Engineer: The site on TsaE, a bacterial tRNA threonylcarbamoyladenosine biosynthesis protein, combines an exposed strand edge, hydrophobic side chains and charges of both signs. How does a 66-residue minibinder satisfy all three?

Target sequence: MLKIITKSEEATQVFAKKYAETIGGGDVIGLIGDLGAGKTVFTRGLAEAFGIKRSVNSPTFTLMKVYKIPKKESSIKHLVHIDAYRLKNARELSSIGAEEYFGRVDTVTIIEWADKIKKILPKKTRFIKLKHDKDNKRIIYY

Starting binder: RPDYLIVVEEPLGDFNPREVRRLRRLFREALRRFDESDDDDDAVTIQLIRDPGENPLRIFIYIENQ

Backbone model:
Amino acid sequence: MLKIITKSEEATQVFAKKYAETIGGGDVIGLIGDLGAGKTVFTRGLAEAFGIKRSVNSPTFTLMKVYKIPKKESSIKHLVHIDAYRLKNARELSSIGAEEYFGRVDTVTIIEWADKIKKILPKKTRFIKLKHDKDNKRIIYY
Amino acid sequence: RPDYLIVVEEPLGDFNPREVRRLRRLFREALRRFDESDDDDDAVTIQLIRDPGENPLRIFIYIENQ
């Protein structure tokens, strides 16, 4: 795994936008880290790279959001954001059939708390580990 | 701009196949309507709410403008 240290939320978003250049259709990105480790900030940076201009958040009770990616920004059509924090297990997510959309060539999927649902994730899933270090620093393993 | 198209309140029993099939159908329908929309600012949202008591899990599926 590669390692980077970021010293602010802005730096984490900038890194996420650069990381997004490596993402293609069908990719599933799993974010792992404790509360406050920067998963949502990273997700926001990824979403902005795909042209999603509205603020991307992880509101209480929201499990999943599907966004349209503007045609002028990418040939990928959908960005899927999943926050597994409140799930008891992967079966709750599979009950709605969300896994049917993993790996679709027109879709990019970003999953916060991805370790909670590892069992249903595609083998090619790309994991990013985020850790709080000191003050505003984050350690990102990618 | 549809704020709500499909609201599903289902007590999610442990792997009830009939309810699972219904939920999957409703999600596919929401996505189909979403894809037909001209508004790129819309999103499909799924919420999972756990209440104490007899209805420990509720699922809401809807389209909302961002």

Analyst: Its second strand, including Val44, Ile46 and Leu48, pairs with the target's backbone from Phe61 to Val66. Its first helix covers the target's Met64, Val66, Ile96 and Tyr101, and loops reach the charged rim. All structures and binding effects here are computed, not measured. Each trial modifies the incumbent, the best design so far.

Engineer: Does V20I/L23V/D35L give better predicted affinity than the starting design?

Analyst: No, poorer predicted affinity. Binder helix positions 20 and 23 still touch the target's Ser95 and Ile96, while Leu35 only packs against target His78, where aspartate made a hydrogen bond. That loss may matter, as may placing β-branched residues in a helix.

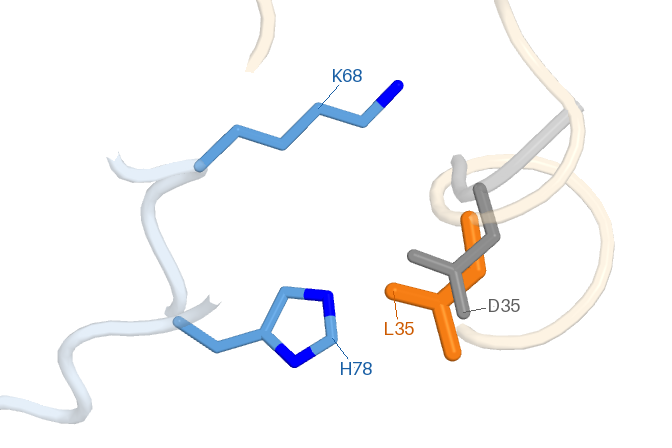
D35L near target Lys68 and His78, with the old side chain gray, the new one orange and the target's residues blue. Dashes in these pictures mark polar contacts in a single prediction; the discussion ignores those that don't recur across predictions.

Engineer: Would R28L/R50S hurt binding?

Analyst: Yes, it's predicted to hurt badly. Binder Leu28 trades a salt bridge with target Glu100 for packing on Tyr101. In the loop after the pairing strand, Ser50 gives up arginine's hydrogen bond to the target's Arg86 backbone, packing on Lys88 and salt bridge with Glu92. Either arginine could account for the drop.

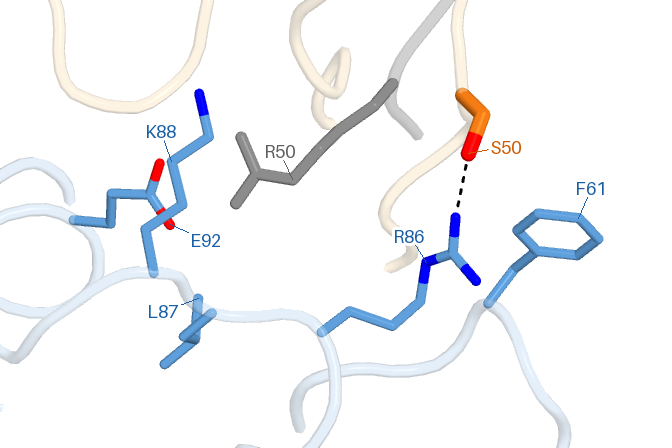
R50S with target Arg86, Lys88 and Glu92.

Engineer: Is the F15K/F34P/D42F variant predicted to bind weaker or stronger?

Analyst: Much weaker, by prediction. Binder Lys15 loses the loop's contact with target Arg91. Pro34 loses phenylalanine's packing on target Val66, Tyr67 and Lys68 and its backbone bond to Lys68, and proline can disrupt a helix. Binder Phe42 gains a backbone bond to that lysine, apparently too little compensation.

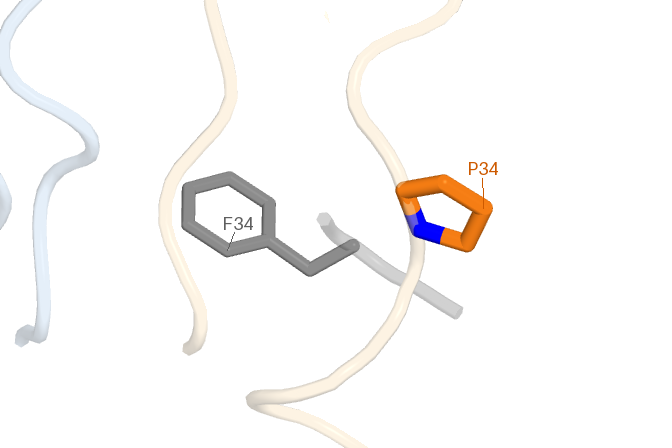
F34P, with the old binder laid onto the new pose.

Engineer: Is it true that R28G/D42E would leave binding unaffected?

Analyst: Yes, essentially unaffected in the prediction. Binder position 42 stays marginal, and Gly28 loses the bridge to target Glu100 while binder Asp41 gains one with target Arg54. The Glu100 bridge therefore looks dispensable, shifting suspicion for the earlier drop toward binder Arg50.

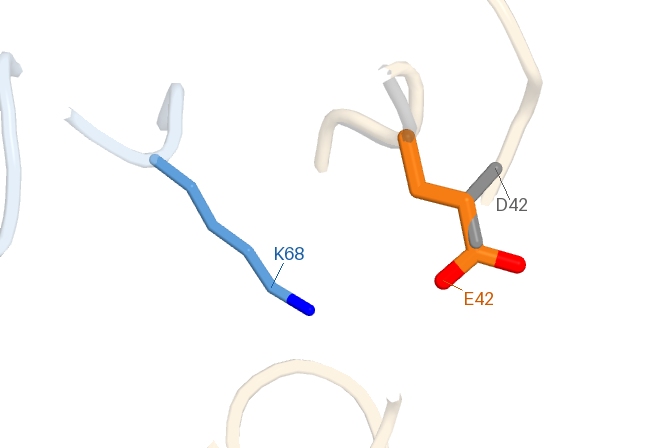
D42E near target Lys68.

Engineer: Rate R22E/I46V: helps, hurts, or neutral?

Analyst: Helps, as modelled, and it becomes the incumbent. Binder position 22 has no stable target contact either way. Val46 keeps the backbone bonds to target Leu63 and Met64 and the packing on Met64, but leaves Ile96. Binder Glu10 gains a salt bridge with target Lys88. A smaller strand residue may seat better, though the charge reversal could also contribute.

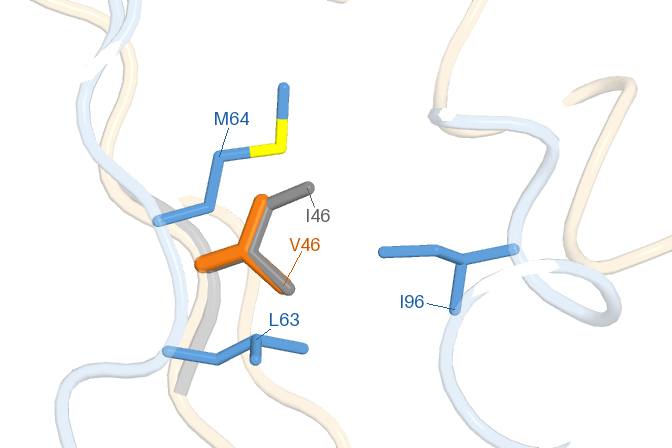
I46V with target Leu63, Met64 and Ile96.

Engineer: Does L12I/R24Q/F27Y improve binding?

Analyst: No, predicted binding gets worse. Binder Ile12 loses leucine's contacts with target Glu92 and Ser95. Gln24 still lies against target Ile96 and Gly97, but without arginine's bond to the Ser94 backbone or its bridges to Glu99 and Glu100. Binder Tyr27 keeps phenylalanine's partners, adding a hydroxyl to hydrophobic surroundings.

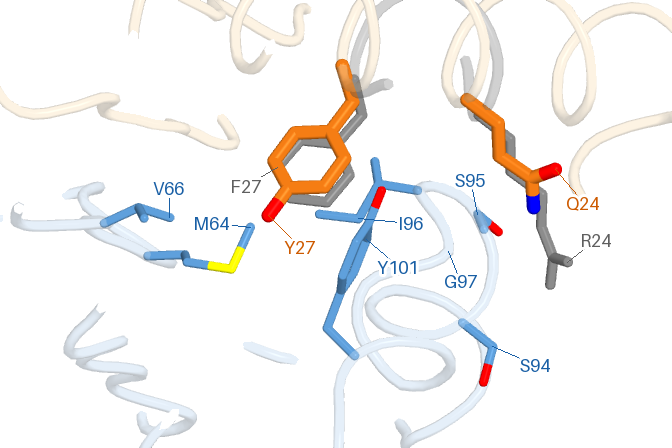
R24Q/F27Y with target Met64, Ser94, Ile96, Gly97 and Tyr101.

Engineer: Does E10V/T45I/Q47E give better computed affinity than the incumbent?

Analyst: No, about equal predicted affinity. Binder strand positions 45 and 47 still pack on target Lys65 and Phe61, suggesting some freedom in their chemistry. Val10 loses both the attraction to target Lys88 and the likely repulsion from Glu92, which may offset each other.

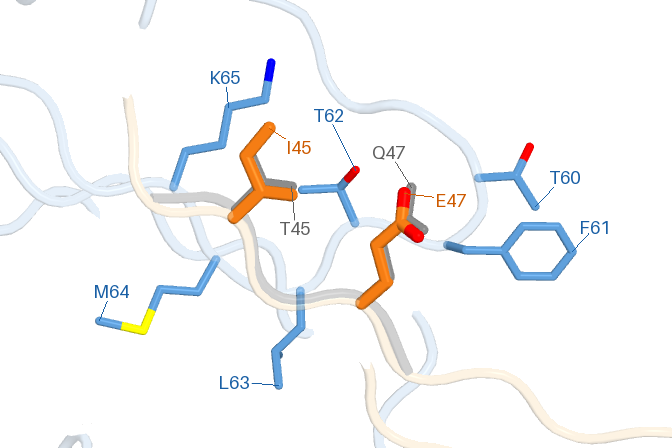
Q47E and T45I with target Phe61 and Lys65.

Engineer: Would V20N/L31V hurt binding?

Analyst: Yes, it's predicted to hurt. Binder Asn20 adds a hydrogen bond to target Ser95, but Val31 hardly reaches the target, whereas leucine rested on its Val66 and Tyr101. I infer that this helix position needs a longer side chain.

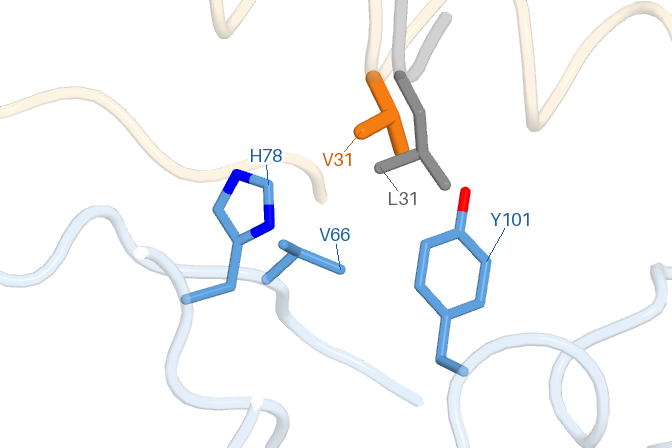
L31V with target Val66, His78 and Tyr101.

Engineer: Is A43W/R50K expected to bind weaker or stronger?

Analyst: Far weaker, as modelled. Binder Trp43 touches target Lys65 as well as Tyr67, but Lys50 holds none of arginine's contacts. Positive charge alone seems insufficient there, perhaps because arginine's flat guanidinium can bond in several directions. The tryptophan's bulk could also cost something.

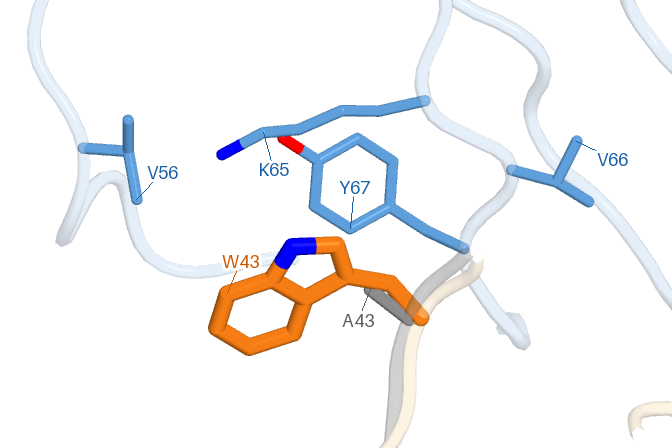
A43W with target Lys65 and Tyr67.

Engineer: Is it true that V20L/A43Y/V46L would leave binding unaffected?

Analyst: No, computed binding would drop sharply. Binder Leu20 stays on target Ser95, and Tyr43 spans target Lys65 and Tyr67. Leu46 keeps its backbone bonds but shifts its packing from target Met64 to Leu63 and Ile96. All three side chains grow, so crowding is plausible.

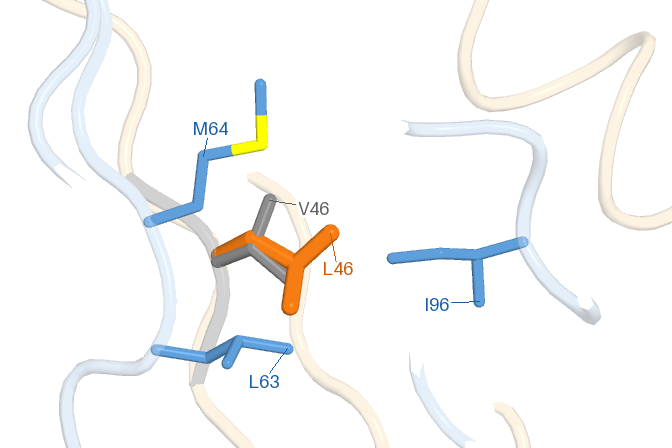
V46L with target Leu63, Met64 and Ile96.

Engineer: Rate V46L/L48F/R50L: helps, hurts, or neutral?

Analyst: Hurts greatly, by prediction. Binder Leu46 again leaves target Met64, while Phe48 adds packing on target Leu63 and Leu87. Leu50 leans on target Arg86 but cannot supply arginine's polar bonds. The added hydrophobic contact does not appear to repay those losses.

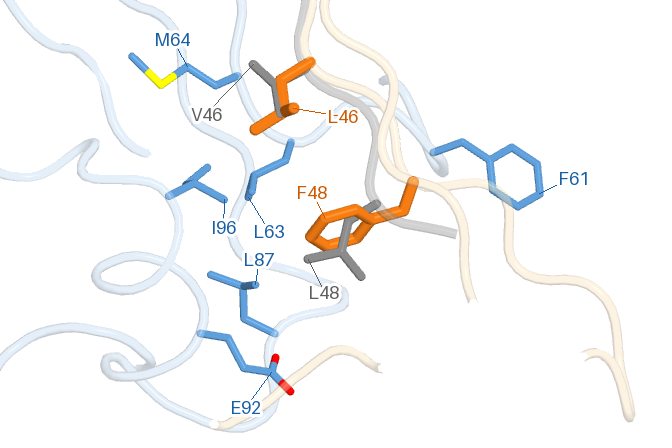
V46L/L48F with target Leu63, Met64, Leu87 and Ile96.

Engineer: Does F34Y/Q47Y improve binding?

Analyst: No, modelled binding is much worse. Binder Tyr34 adds a hydrogen bond to the target's Lys68 backbone, and Tyr47 reaches target Thr62 as well as Phe61. However, binder residues 34 and 44 both stop packing on target Val66. Covering that valine may matter more than the new bond.

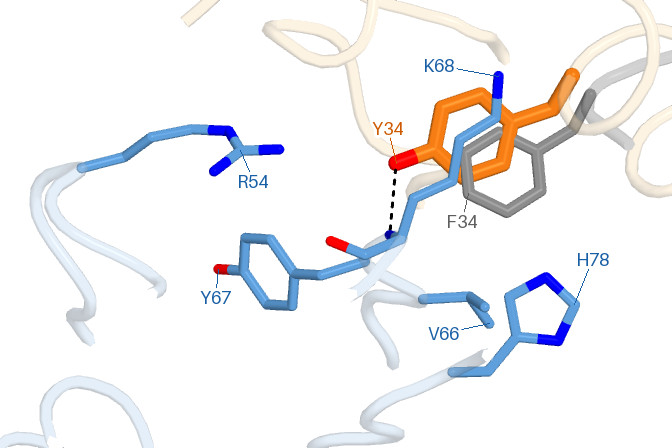
F34Y with target Val66, Tyr67 and Lys68.

Engineer: Does D14K/R28L/V44T give better modelled affinity?

Analyst: No, far poorer predicted affinity, with no reliable bound pose to inspect. In the incumbent, binder Asp14 bridges to target Arg91, Arg28 bridges to target Glu100, and Val44 pairs with and packs on target Val66. Reversing the loop's charge or putting a hydroxyl against that valine could be costly, but this is conjecture.

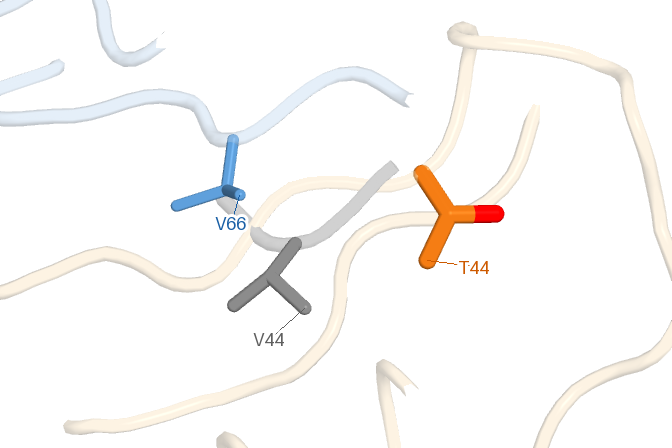
V44T near target Val66, with the variant laid onto the earlier design's pose.

Engineer: Would D14G/D38S/R50L hurt binding?

Analyst: Yes, it's predicted to hurt severely. Binder Gly14 loses the bridge to target Arg91, Ser38 loses a glancing contact with target Lys68, and Leu50 finds no lasting partner. Removing binder Arg50 again accompanies a large drop, though always alongside other replacements.

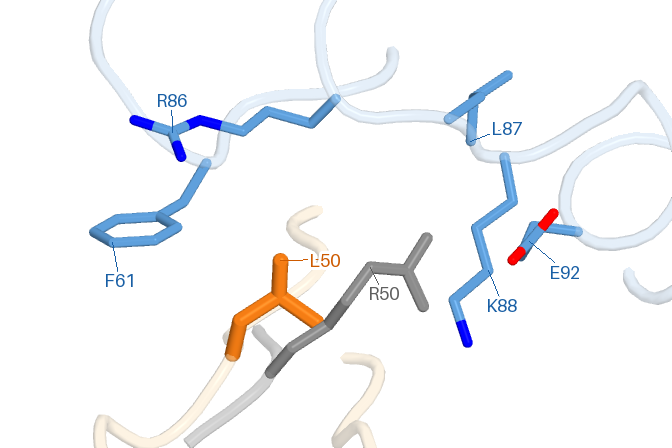
R50L with target Arg86, Lys88 and Glu92.

Engineer: Is R24H/L31M predicted to bind weaker or stronger?

Analyst: Probably neither; the predictions are roughly equal. Binder His24 lacks arginine's salt bridges but hydrogen-bonds to the target backbone at Ser94, Ser95 and Gly97, which may compensate where glutamine could not. Binder Met31 keeps leucine's packing on target Val66 and Tyr101, consistent with a need for reach.

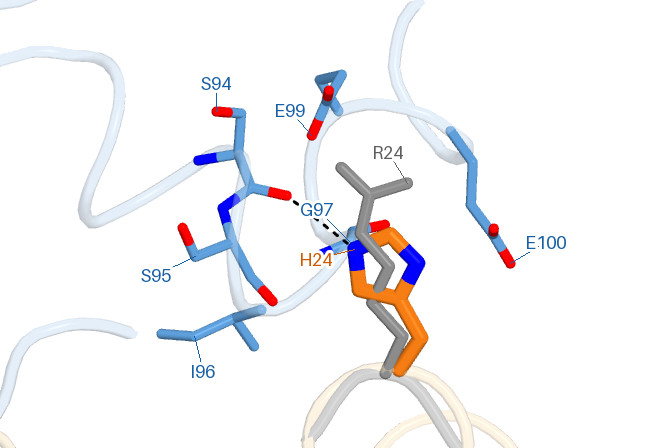
R24H with target Ser94, Ser95, Gly97, Glu99 and Glu100.

Engineer: Is it true that F27M/D42S would leave binding unaffected?

Analyst: Yes, essentially unaffected as computed. Binder Met27 keeps contact with target Met64 while losing Tyr101, and Ser42 remains peripheral. An aromatic ring seems unnecessary at helix position 27.

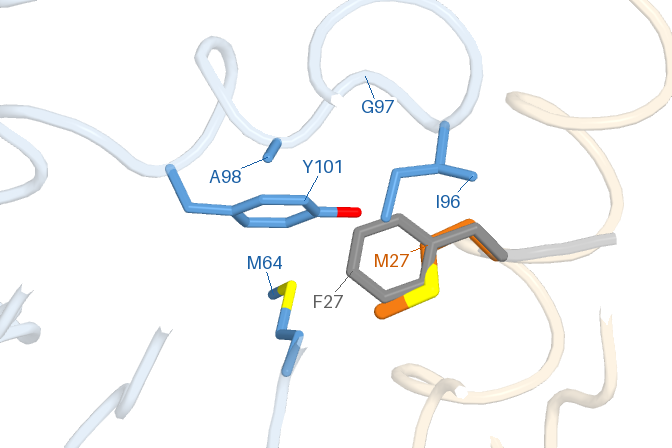
F27M with target Met64 and Tyr101.

Engineer: Rate F27H/R50K: helps, hurts, or neutral?

Analyst: Hurts heavily, in the model. Binder His27 keeps phenylalanine's packing and adds hydrogen bonds to target Tyr101 and the Ile96 backbone, but Lys50 again disengages. The missing arginine is the recurring suspect, although burying a polar ring may add a penalty.

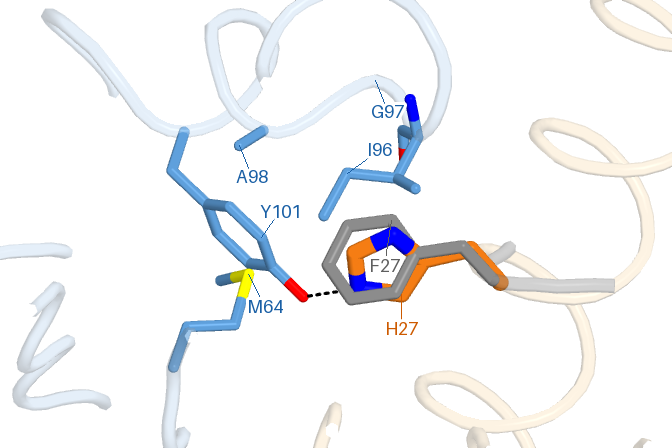
F27H with target Met64, Ile96 and Tyr101.

Engineer: Does F15I/D42A/N65S improve binding?

Analyst: Yes, it's predicted to, and this becomes the incumbent. Binder Ile15 packs on target Glu92 and Ser95, where the previous incumbent's phenylalanine had no stable contact, and binder Asp14 bridges to target Lys88. Binder Ala42 only grazes the target, and binder Ser65 stays clear. A better-seated loop is a plausible explanation, but no replacement is isolated.

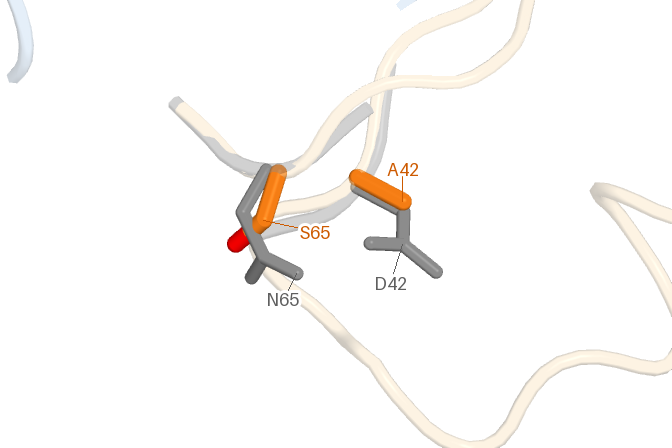
D42A and N65S in the binder.

Engineer: Does V20S/F27L/A43V give better predicted affinity than the incumbent?

Analyst: Yes, better predicted affinity, so it is carried forward. Binder Ser20 keeps valine's contact with target Ser95 and adds a hydrogen bond to its backbone. Leu27 covers target Met64 and Tyr101 as phenylalanine did. Val43, well suited to a strand, extends alanine's packing from target Tyr67 to Lys65 with less bulk than the aromatics. Any of these could contribute.

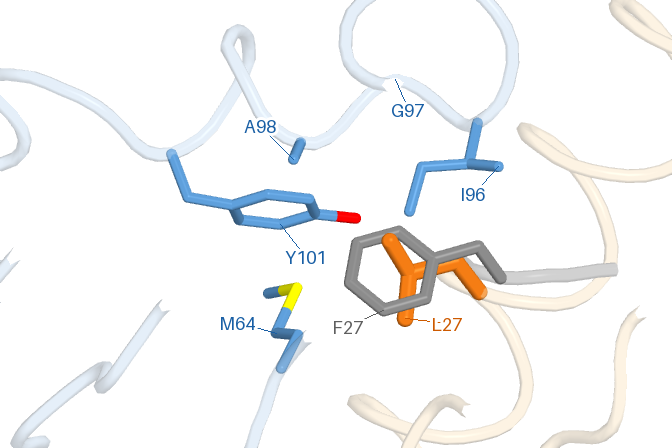
F27L with target Met64 and Tyr101.

Engineer: Which design comes out best overall?

Analyst: That one, combining R22E/I46V, F15I/D42A/N65S and V20S/F27L/A43V. It is predicted to bind far better than the start, with a confidently modelled interface.

Final binder: RPDYLIVVEEPLGDINPRESRELRRLLREALRRFDESDDDDAVVTVQLIRDPGENPLRIFIYIESQ

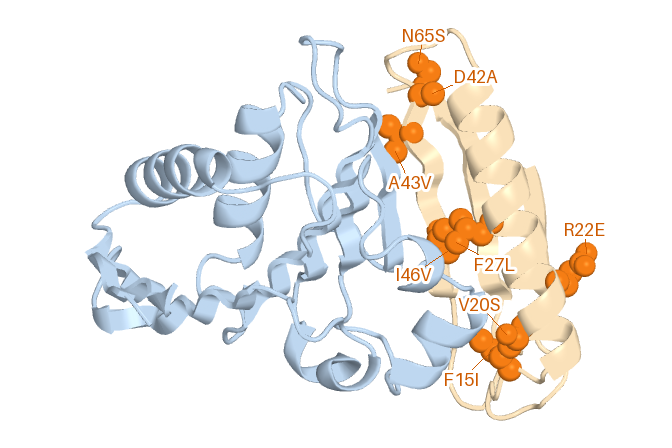
The whole final complex, target pale blue and binder pale orange, with side chains that differ from the start as orange spheres.

Engineer: So what does this target want from a binder?

Analyst: Bearing in mind that the replacements came in groups, the predictions favor a strand paired with the target's edge through binder Val44, Val46 and Leu48, with a compact Val43 alongside. They favor a helix whose Leu23, Leu27, Leu31 and Phe34 cover the target's Ile96, Met64, Tyr101 and Val66, with methionine tolerated at 27 or 31. At the rim, they favor binder Arg50 against target Arg86, Lys88 and Glu92, Asp14 near the target's basic residues, and Ile15 and a small, polar Ser20 at target Ser95.

They argue against replacing binder Arg50, even with lysine, and against aromatics at 43, leucine at 46, a short side chain at 31, and proline or tyrosine at 34. Extra contacts often accompany poorer predicted binding when existing packing or the arginine's bonds are lost.